The starting design was a 94-residue helical minibinder directed against lactoylglutathione lyase from Pseudomonadota. It sat with its second and fourth helices against a largely loop-built patch of the target. All structures and binding effects described here were computed rather than measured.

Target sequence: METNSDKPRVLSYGHALFMVEDLEKSVKFYTEKLGFVVRPAKPLADGRTFAAFEQGIALVAGRKPDHRQIDHVAFEVNDVRAMRDRLKKDGVPFFTDLHDGPYGLTIYIADLDGLKVELYQPGLKAEAASI

Starting design: SKPPEEKIAEIKELVKNGEFEKANESIEKLVIRLFQSGDPADLPFKKELGRLALEAVKKAKDPKDIRDLKLVARAYLRNNEVLLTPEENKVLWQ

Predicted complex (target, then binder):
């Protein structure tokens, strides 16, 4: 009989990526008015430039009026391959299948409201699949 | 792999013929391909796929198909910055 620690589950909050109109102005707002600390960040897989903070949010330019403000939220899981298999069986929509992300082996899925959710497991890589 | 235009034409035929489970699966497969590539030129195809899911929701009668297609339409229309009319919002959220 499996324990809760043996089942695929979310372990911890990773970050949320917010879309903003002006990246430079927003970075100044968070650092100067709220005391956020910028941390080093790799570029997004889609090539967009973003700013990440130690406080657990990140910002990317490109927000338009009347469009969504949140690009995605991200969480570390204990077993992303098992999570992927369970979510597929349950009919959850995917934006990506397993791939190498900046924080480990990654999938992107949608919640019931269409919010993009990143789930990742550090220390793993996708197998060398043909491209 | 076939060009996105050809896959979209195939999905349109599935929706027209009422093959909603297959349409939903085909939409998801193409979405995964386009999102993982990250090519900005594919944005119109991503938007069109969301619209196809919405069209399928309107035609489907089986509650399971309606539920599954709504999840797909919500996900892809919202994440490709497609503005919805009040009627379209009713279809997806009511």

On binder helix 2, E28, I32, F35 and Q36 followed the target loop from F94 to D97, with E28 also forming a salt bridge to target K88. Helix 4 set L71, R74, Y76, R78 and N79 against target R68, P93 to F95, L112, G114 and K116. Beyond it, binder E81 and L83 met target H67, and W93 in helix 5 rested on target D113.

The E81L substitution, in the binder loop after helix 4, made predicted binding far weaker. The glutamate had hydrogen-bonded to target H67 and formed a salt bridge with target R68. Leucine can do neither, which may explain why the variant could not be placed reliably on the target.

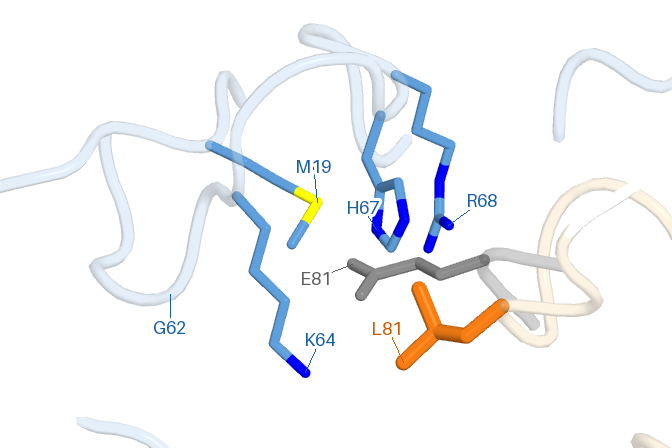
E81L overlaid on the earlier pose near target H67 and R68, with the old side chain in gray, the new one in orange and target residues in blue. Throughout, dashed lines are the polar contacts of just the one model drawn; the discussion ignores those that don't recur across predictions.

With D68H in helix 4, computed binding went up. The aspartate had made no lasting contact, whereas histidine hydrogen-bonded to the backbone of target G91, and binder E28 gained packing against target F94. Either the new contacts or the removal of a negative charge could have helped. This variant became the running best.

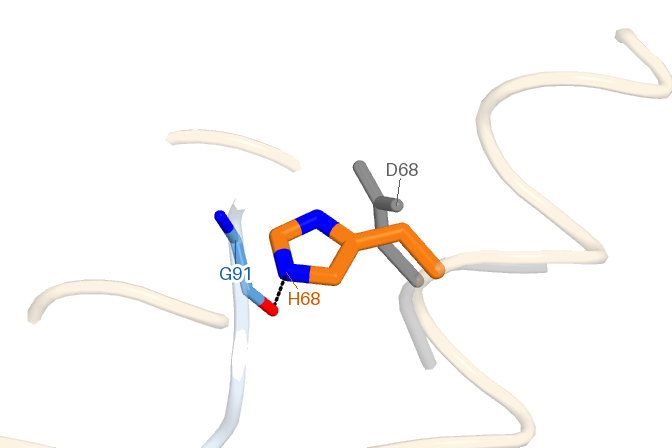
D68H beside target G91.

Y76F, also in helix 4, gave much lower predicted affinity. The tyrosine had lain against target F95 and hydrogen-bonded to the backbone of F94; with phenylalanine, no dependable binding mode emerged. Because the ring was retained and only the hydroxyl removed, that hydrogen bond probably helped anchor the helix.

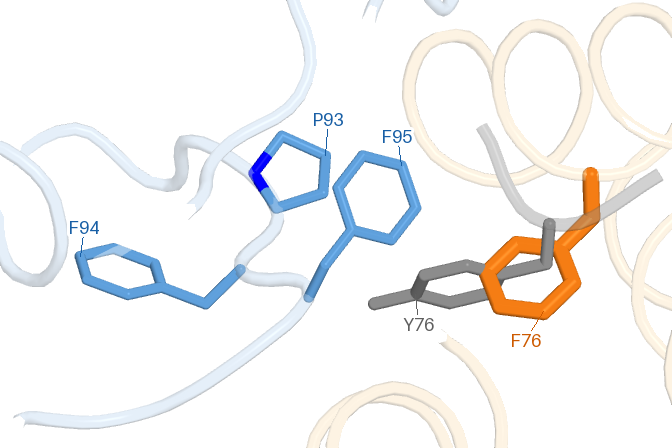
Y76F with target P93, F94 and F95.

Computed binding went down sharply with E81F. The hydrogen bond to target H67 and salt bridge to target R68 gave way to an uncertain placement of the whole binder. An aromatic ring can in principle stack on histidine or arginine, but like leucine it appeared unable to replace the carboxylate.

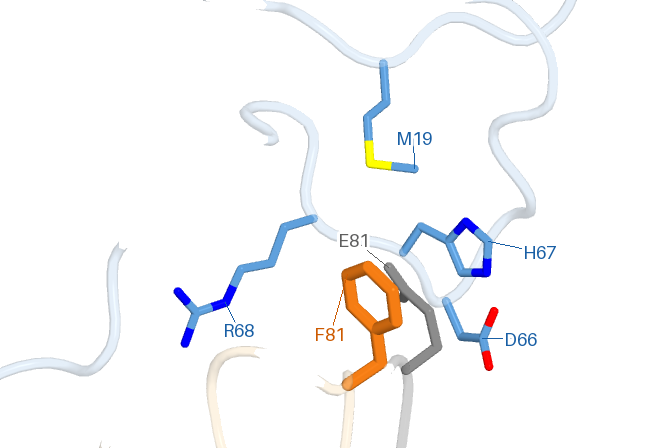
E81F near target D66, H67 and R68.

N79E, at the end of helix 4, made predicted binding far stronger. The asparagine had touched target F95 and hydrogen-bonded to the backbone of G114. Glutamate gave up that bond but stayed on F95, formed salt bridges with target R68 and K116, and hydrogen-bonded to R68 through its own backbone. Pairing with these basic residues seemingly outweighed the nearby negative charge of target D71. Elsewhere, binder F35 gained contact with target T96, and binder R78 with target G114. N79E was carried forward alongside D68H.

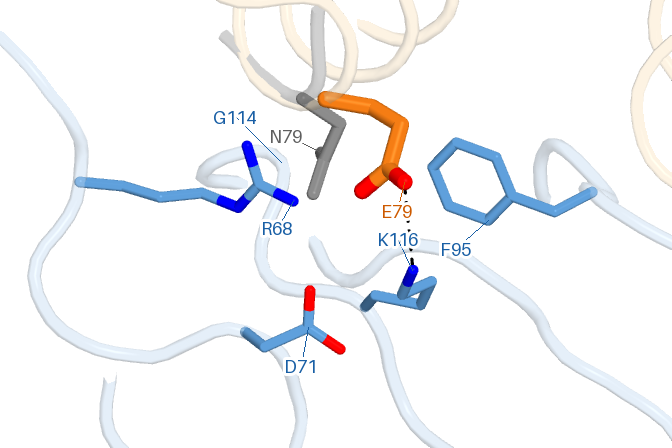
N79E among target R68, D71, F95, G114 and K116.

Predicted affinity was far lower for A75L. This helix 4 alanine had only grazed target P93, F95, A110 and G114, and the leucine variant had no well-defined bound position. The light contact probably reflected a tight space, with room for a methyl group but not a bulky branch.

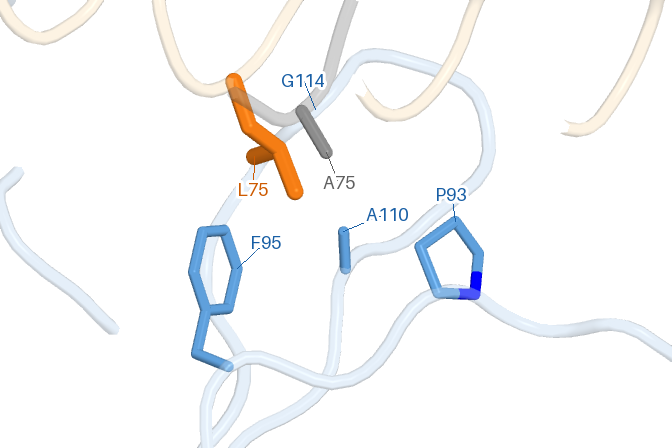
A75L superimposed on the earlier pose, with target P93, F95, A110 and G114.

In helix 2, F35I sent computed binding steeply down. The phenylalanine had rested against target F95, T96 and K116, while isoleucine left the complex without a trustworthy arrangement. The shape of isoleucine may have suited this site poorly, though the contacts did not establish why.

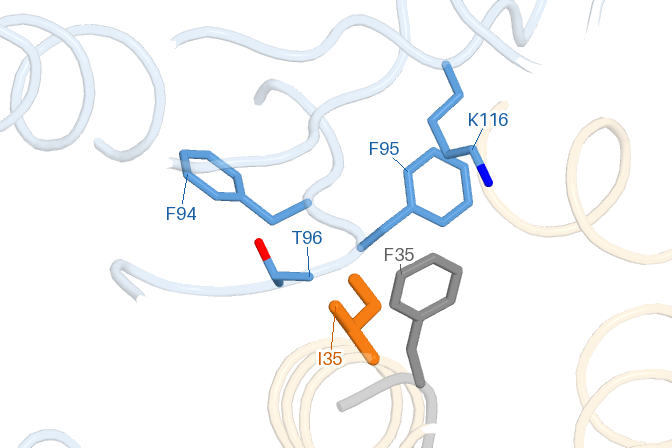
F35I laid onto the earlier pose beside target F94, F95, T96 and K116.

F35Y left predicted binding essentially unchanged. Tyrosine preserved the ring contacts with target F95 and T96 and met K116 through a hydrogen bond instead of packing. The exchange brought no evident benefit, and the running best kept phenylalanine.

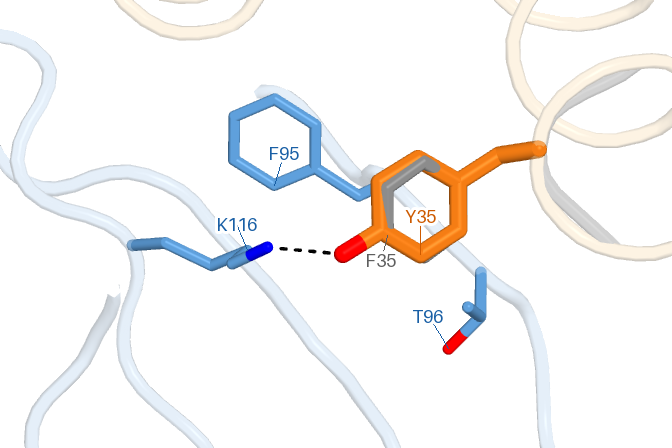
F35Y with target F95, T96 and K116.

The E79M variant had much weaker predicted binding. Methionine still lay against target F95 and K116 and kept its backbone hydrogen bond to target R68, but the salt bridges disappeared, as did the contact of binder R78 with target G114. With local packing largely preserved, the missing charge was the likely cause.

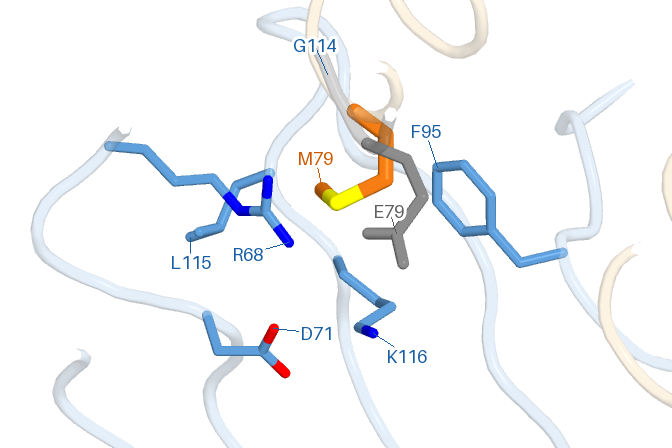
E79M surrounded by target R68, D71, F95 and K116.

V31L in helix 2 lowered predicted affinity greatly. Valine had brushed target F94 and F95, yet the larger leucine made no stable target contact, and the salt bridge from binder E28 to target K88 was lost. The added bulk may have shifted how the helix sat.

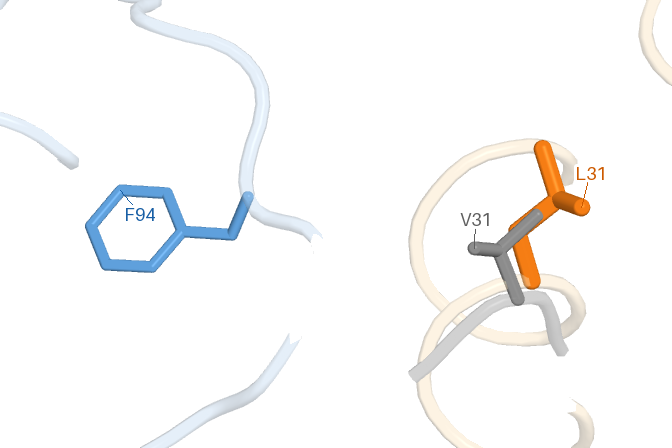
V31L next to target F94.

Computed binding went down with F35M, though less severely than with isoleucine. Methionine held on to target F95 but lost the contacts that the ring had made with T96 and K116. A flexible chain may have covered this surface less effectively.

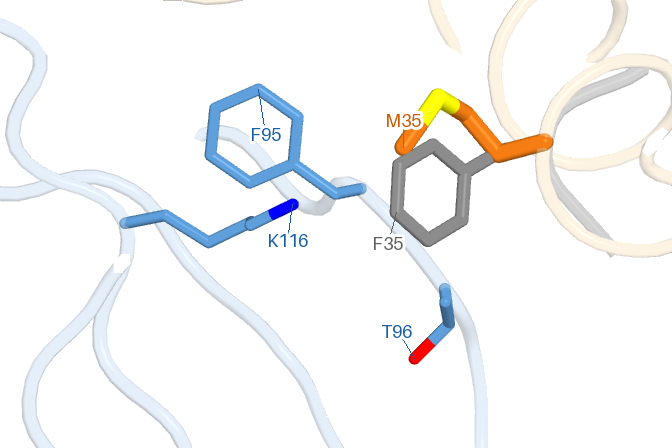
F35M facing target F95, T96 and K116.

For I32H in helix 2, predicted binding was far weaker. Isoleucine had covered target F94 and T96, whereas histidine lay against T96 and D97 and hydrogen-bonded to the D97 backbone. Binder Q36 lost its own bond to that backbone and its contact with T96. New contacts elsewhere, including Q36 with target H99, apparently did not make up for this or for the lost hydrophobic packing on F94.

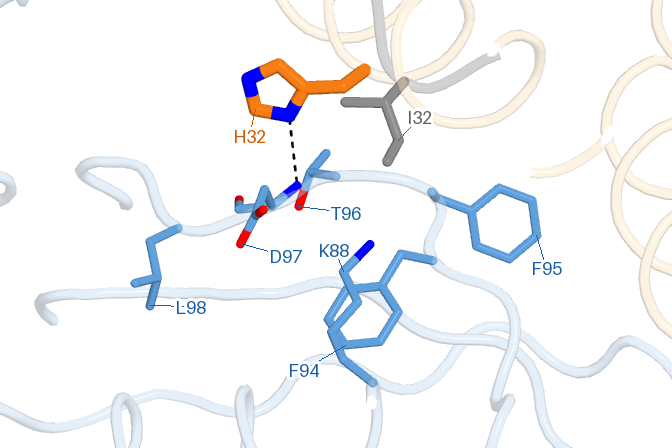
I32H along target F94, F95, T96 and D97.

Predicted affinity stayed about the same with F35V. Valine only skimmed target F95 and T96 and no longer reached K116, so an aromatic ring was evidently not essential. The contacts did not explain why valine was tolerated when isoleucine and methionine were not. The substitution was not carried forward.

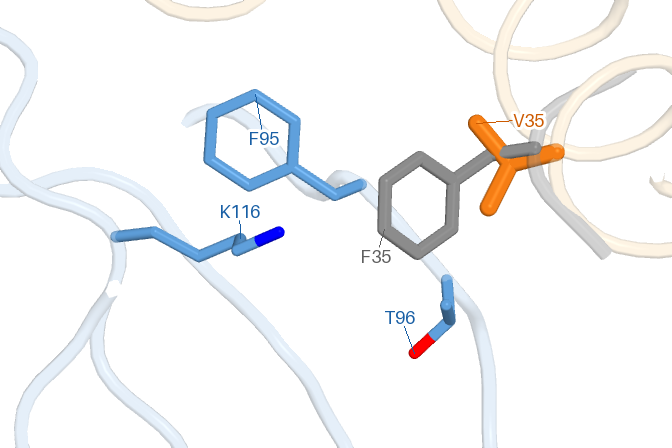
F35V near target F95, T96 and K116.

V72A in helix 4 gave stronger predicted binding. Both side chains made only marginal contact with target P93, and the differences lay elsewhere: binder E28 regained packing on target F94 that had lapsed with N79E, and binder H68 traded its hydrogen bond to target G91 for simple packing. The smaller residue may have let the helices settle more comfortably. V72A joined D68H and N79E in the running best.

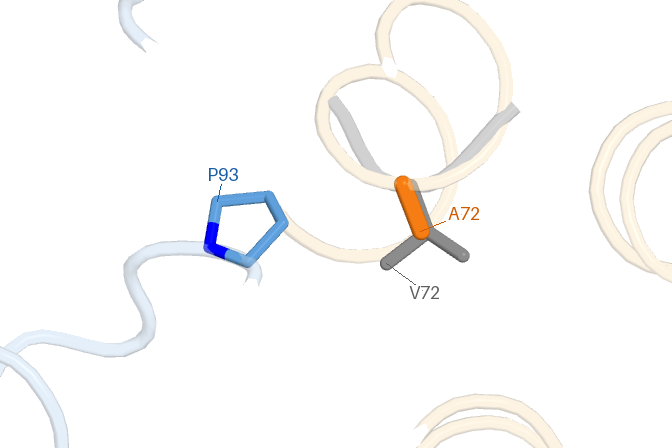
V72A opposite target P93.

With E79V, computed binding went down a long way. In place of a glutamate bridging target R68 and K116, the variant offered a short, uncharged side chain, and no reliable complex was obtained. As with methionine, loss of the charge pairing was a plausible reason.

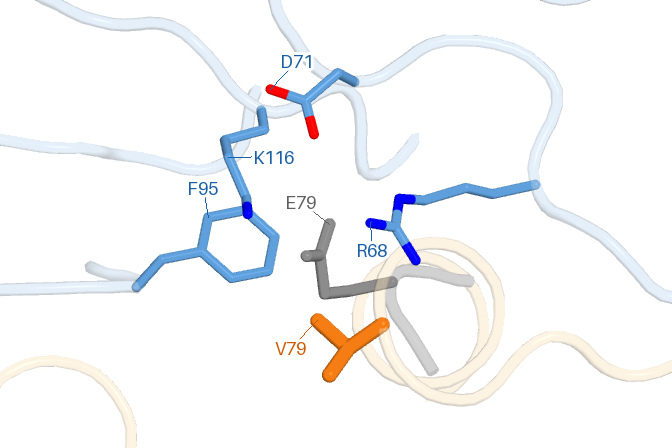
E79V with target R68, D71, F95 and K116.

H68Q made no appreciable difference to predicted binding. Glutamine leaned on target G91 just as histidine had, suggesting that the earlier gain owed more to replacing aspartate than to the histidine ring itself. Histidine was retained.

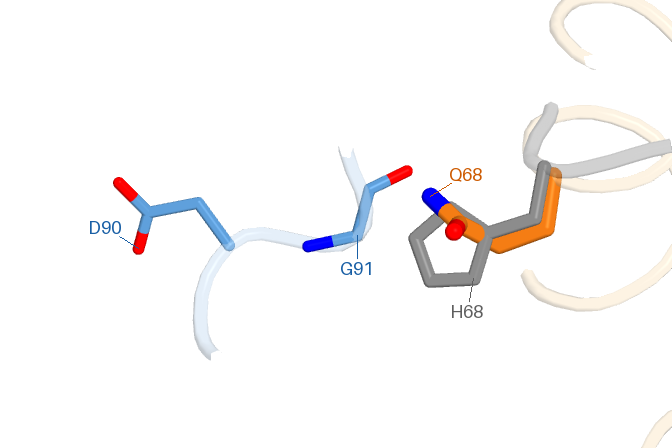
H68Q beside target D90 and G91.

E79F resulted in far lower predicted affinity. The ring contacted target R68, F95 and K116, but the salt bridges and the backbone hydrogen bond to R68 were gone. Binder R74 also lost its bond to the target L112 backbone, and binder A75 its contact with target F95. Once again, packing seemed a poor replacement for charge.

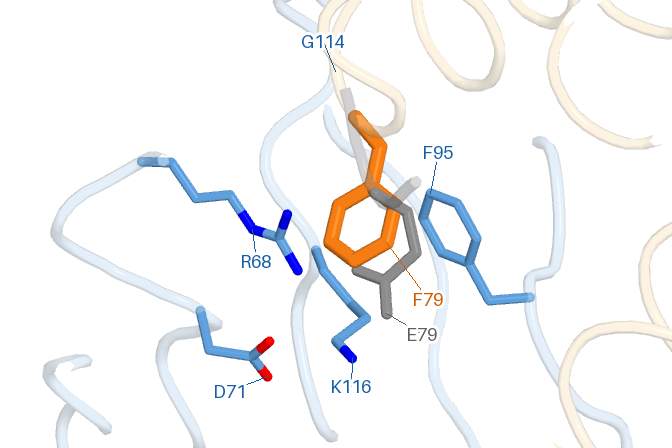
E79F among target R68, D71, F95, G114 and K116.

The best design overall was D68H+V72A+N79E, which had a confidently modelled interface and far stronger predicted binding than the start.

Final design: SKPPEEKIAEIKELVKNGEFEKANESIEKLVIRLFQSGDPADLPFKKELGRLALEAVKKAKDPKDIRHLKLAARAYLRENEVLLTPEENKVLWQ

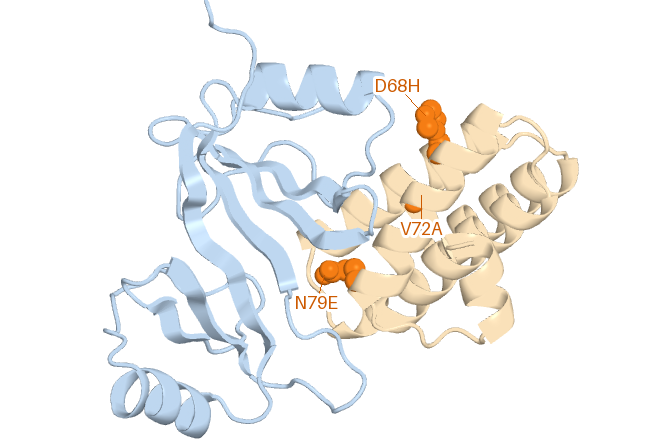
The whole final complex, with the target in pale blue, the binder in pale orange and the side chains of D68H+V72A+N79E as orange spheres.

Taken together, the predictions favored a binder that fitted closely over the target loop from P93 to T96 and offered acidic side chains to the neighbouring basic patch. Glutamate was preferred at binder position 79, between target R68 and K116, and at position 81, beside target H67 and R68; every hydrophobic replacement tried at either was very costly. Along the target loop, the favored binder residues were Y76, with its hydroxyl available to the target F94 backbone, and the hydrophobic I32. Binder E28, Q36, L71, R74, R78 and W93 also lined the interface but were never varied.

Where the surfaces approached closely, the predictions favored small side chains: alanine at binder positions 72 and 75, and valine rather than leucine at 31. Position 68 did better with histidine or glutamine than with aspartate, while position 35 accepted phenylalanine, tyrosine or valine but not isoleucine or methionine. The main changes to avoid were trading a salt bridge or anchoring hydroxyl for hydrophobic surface, and enlarging a residue merely because it seemed to touch the target only lightly.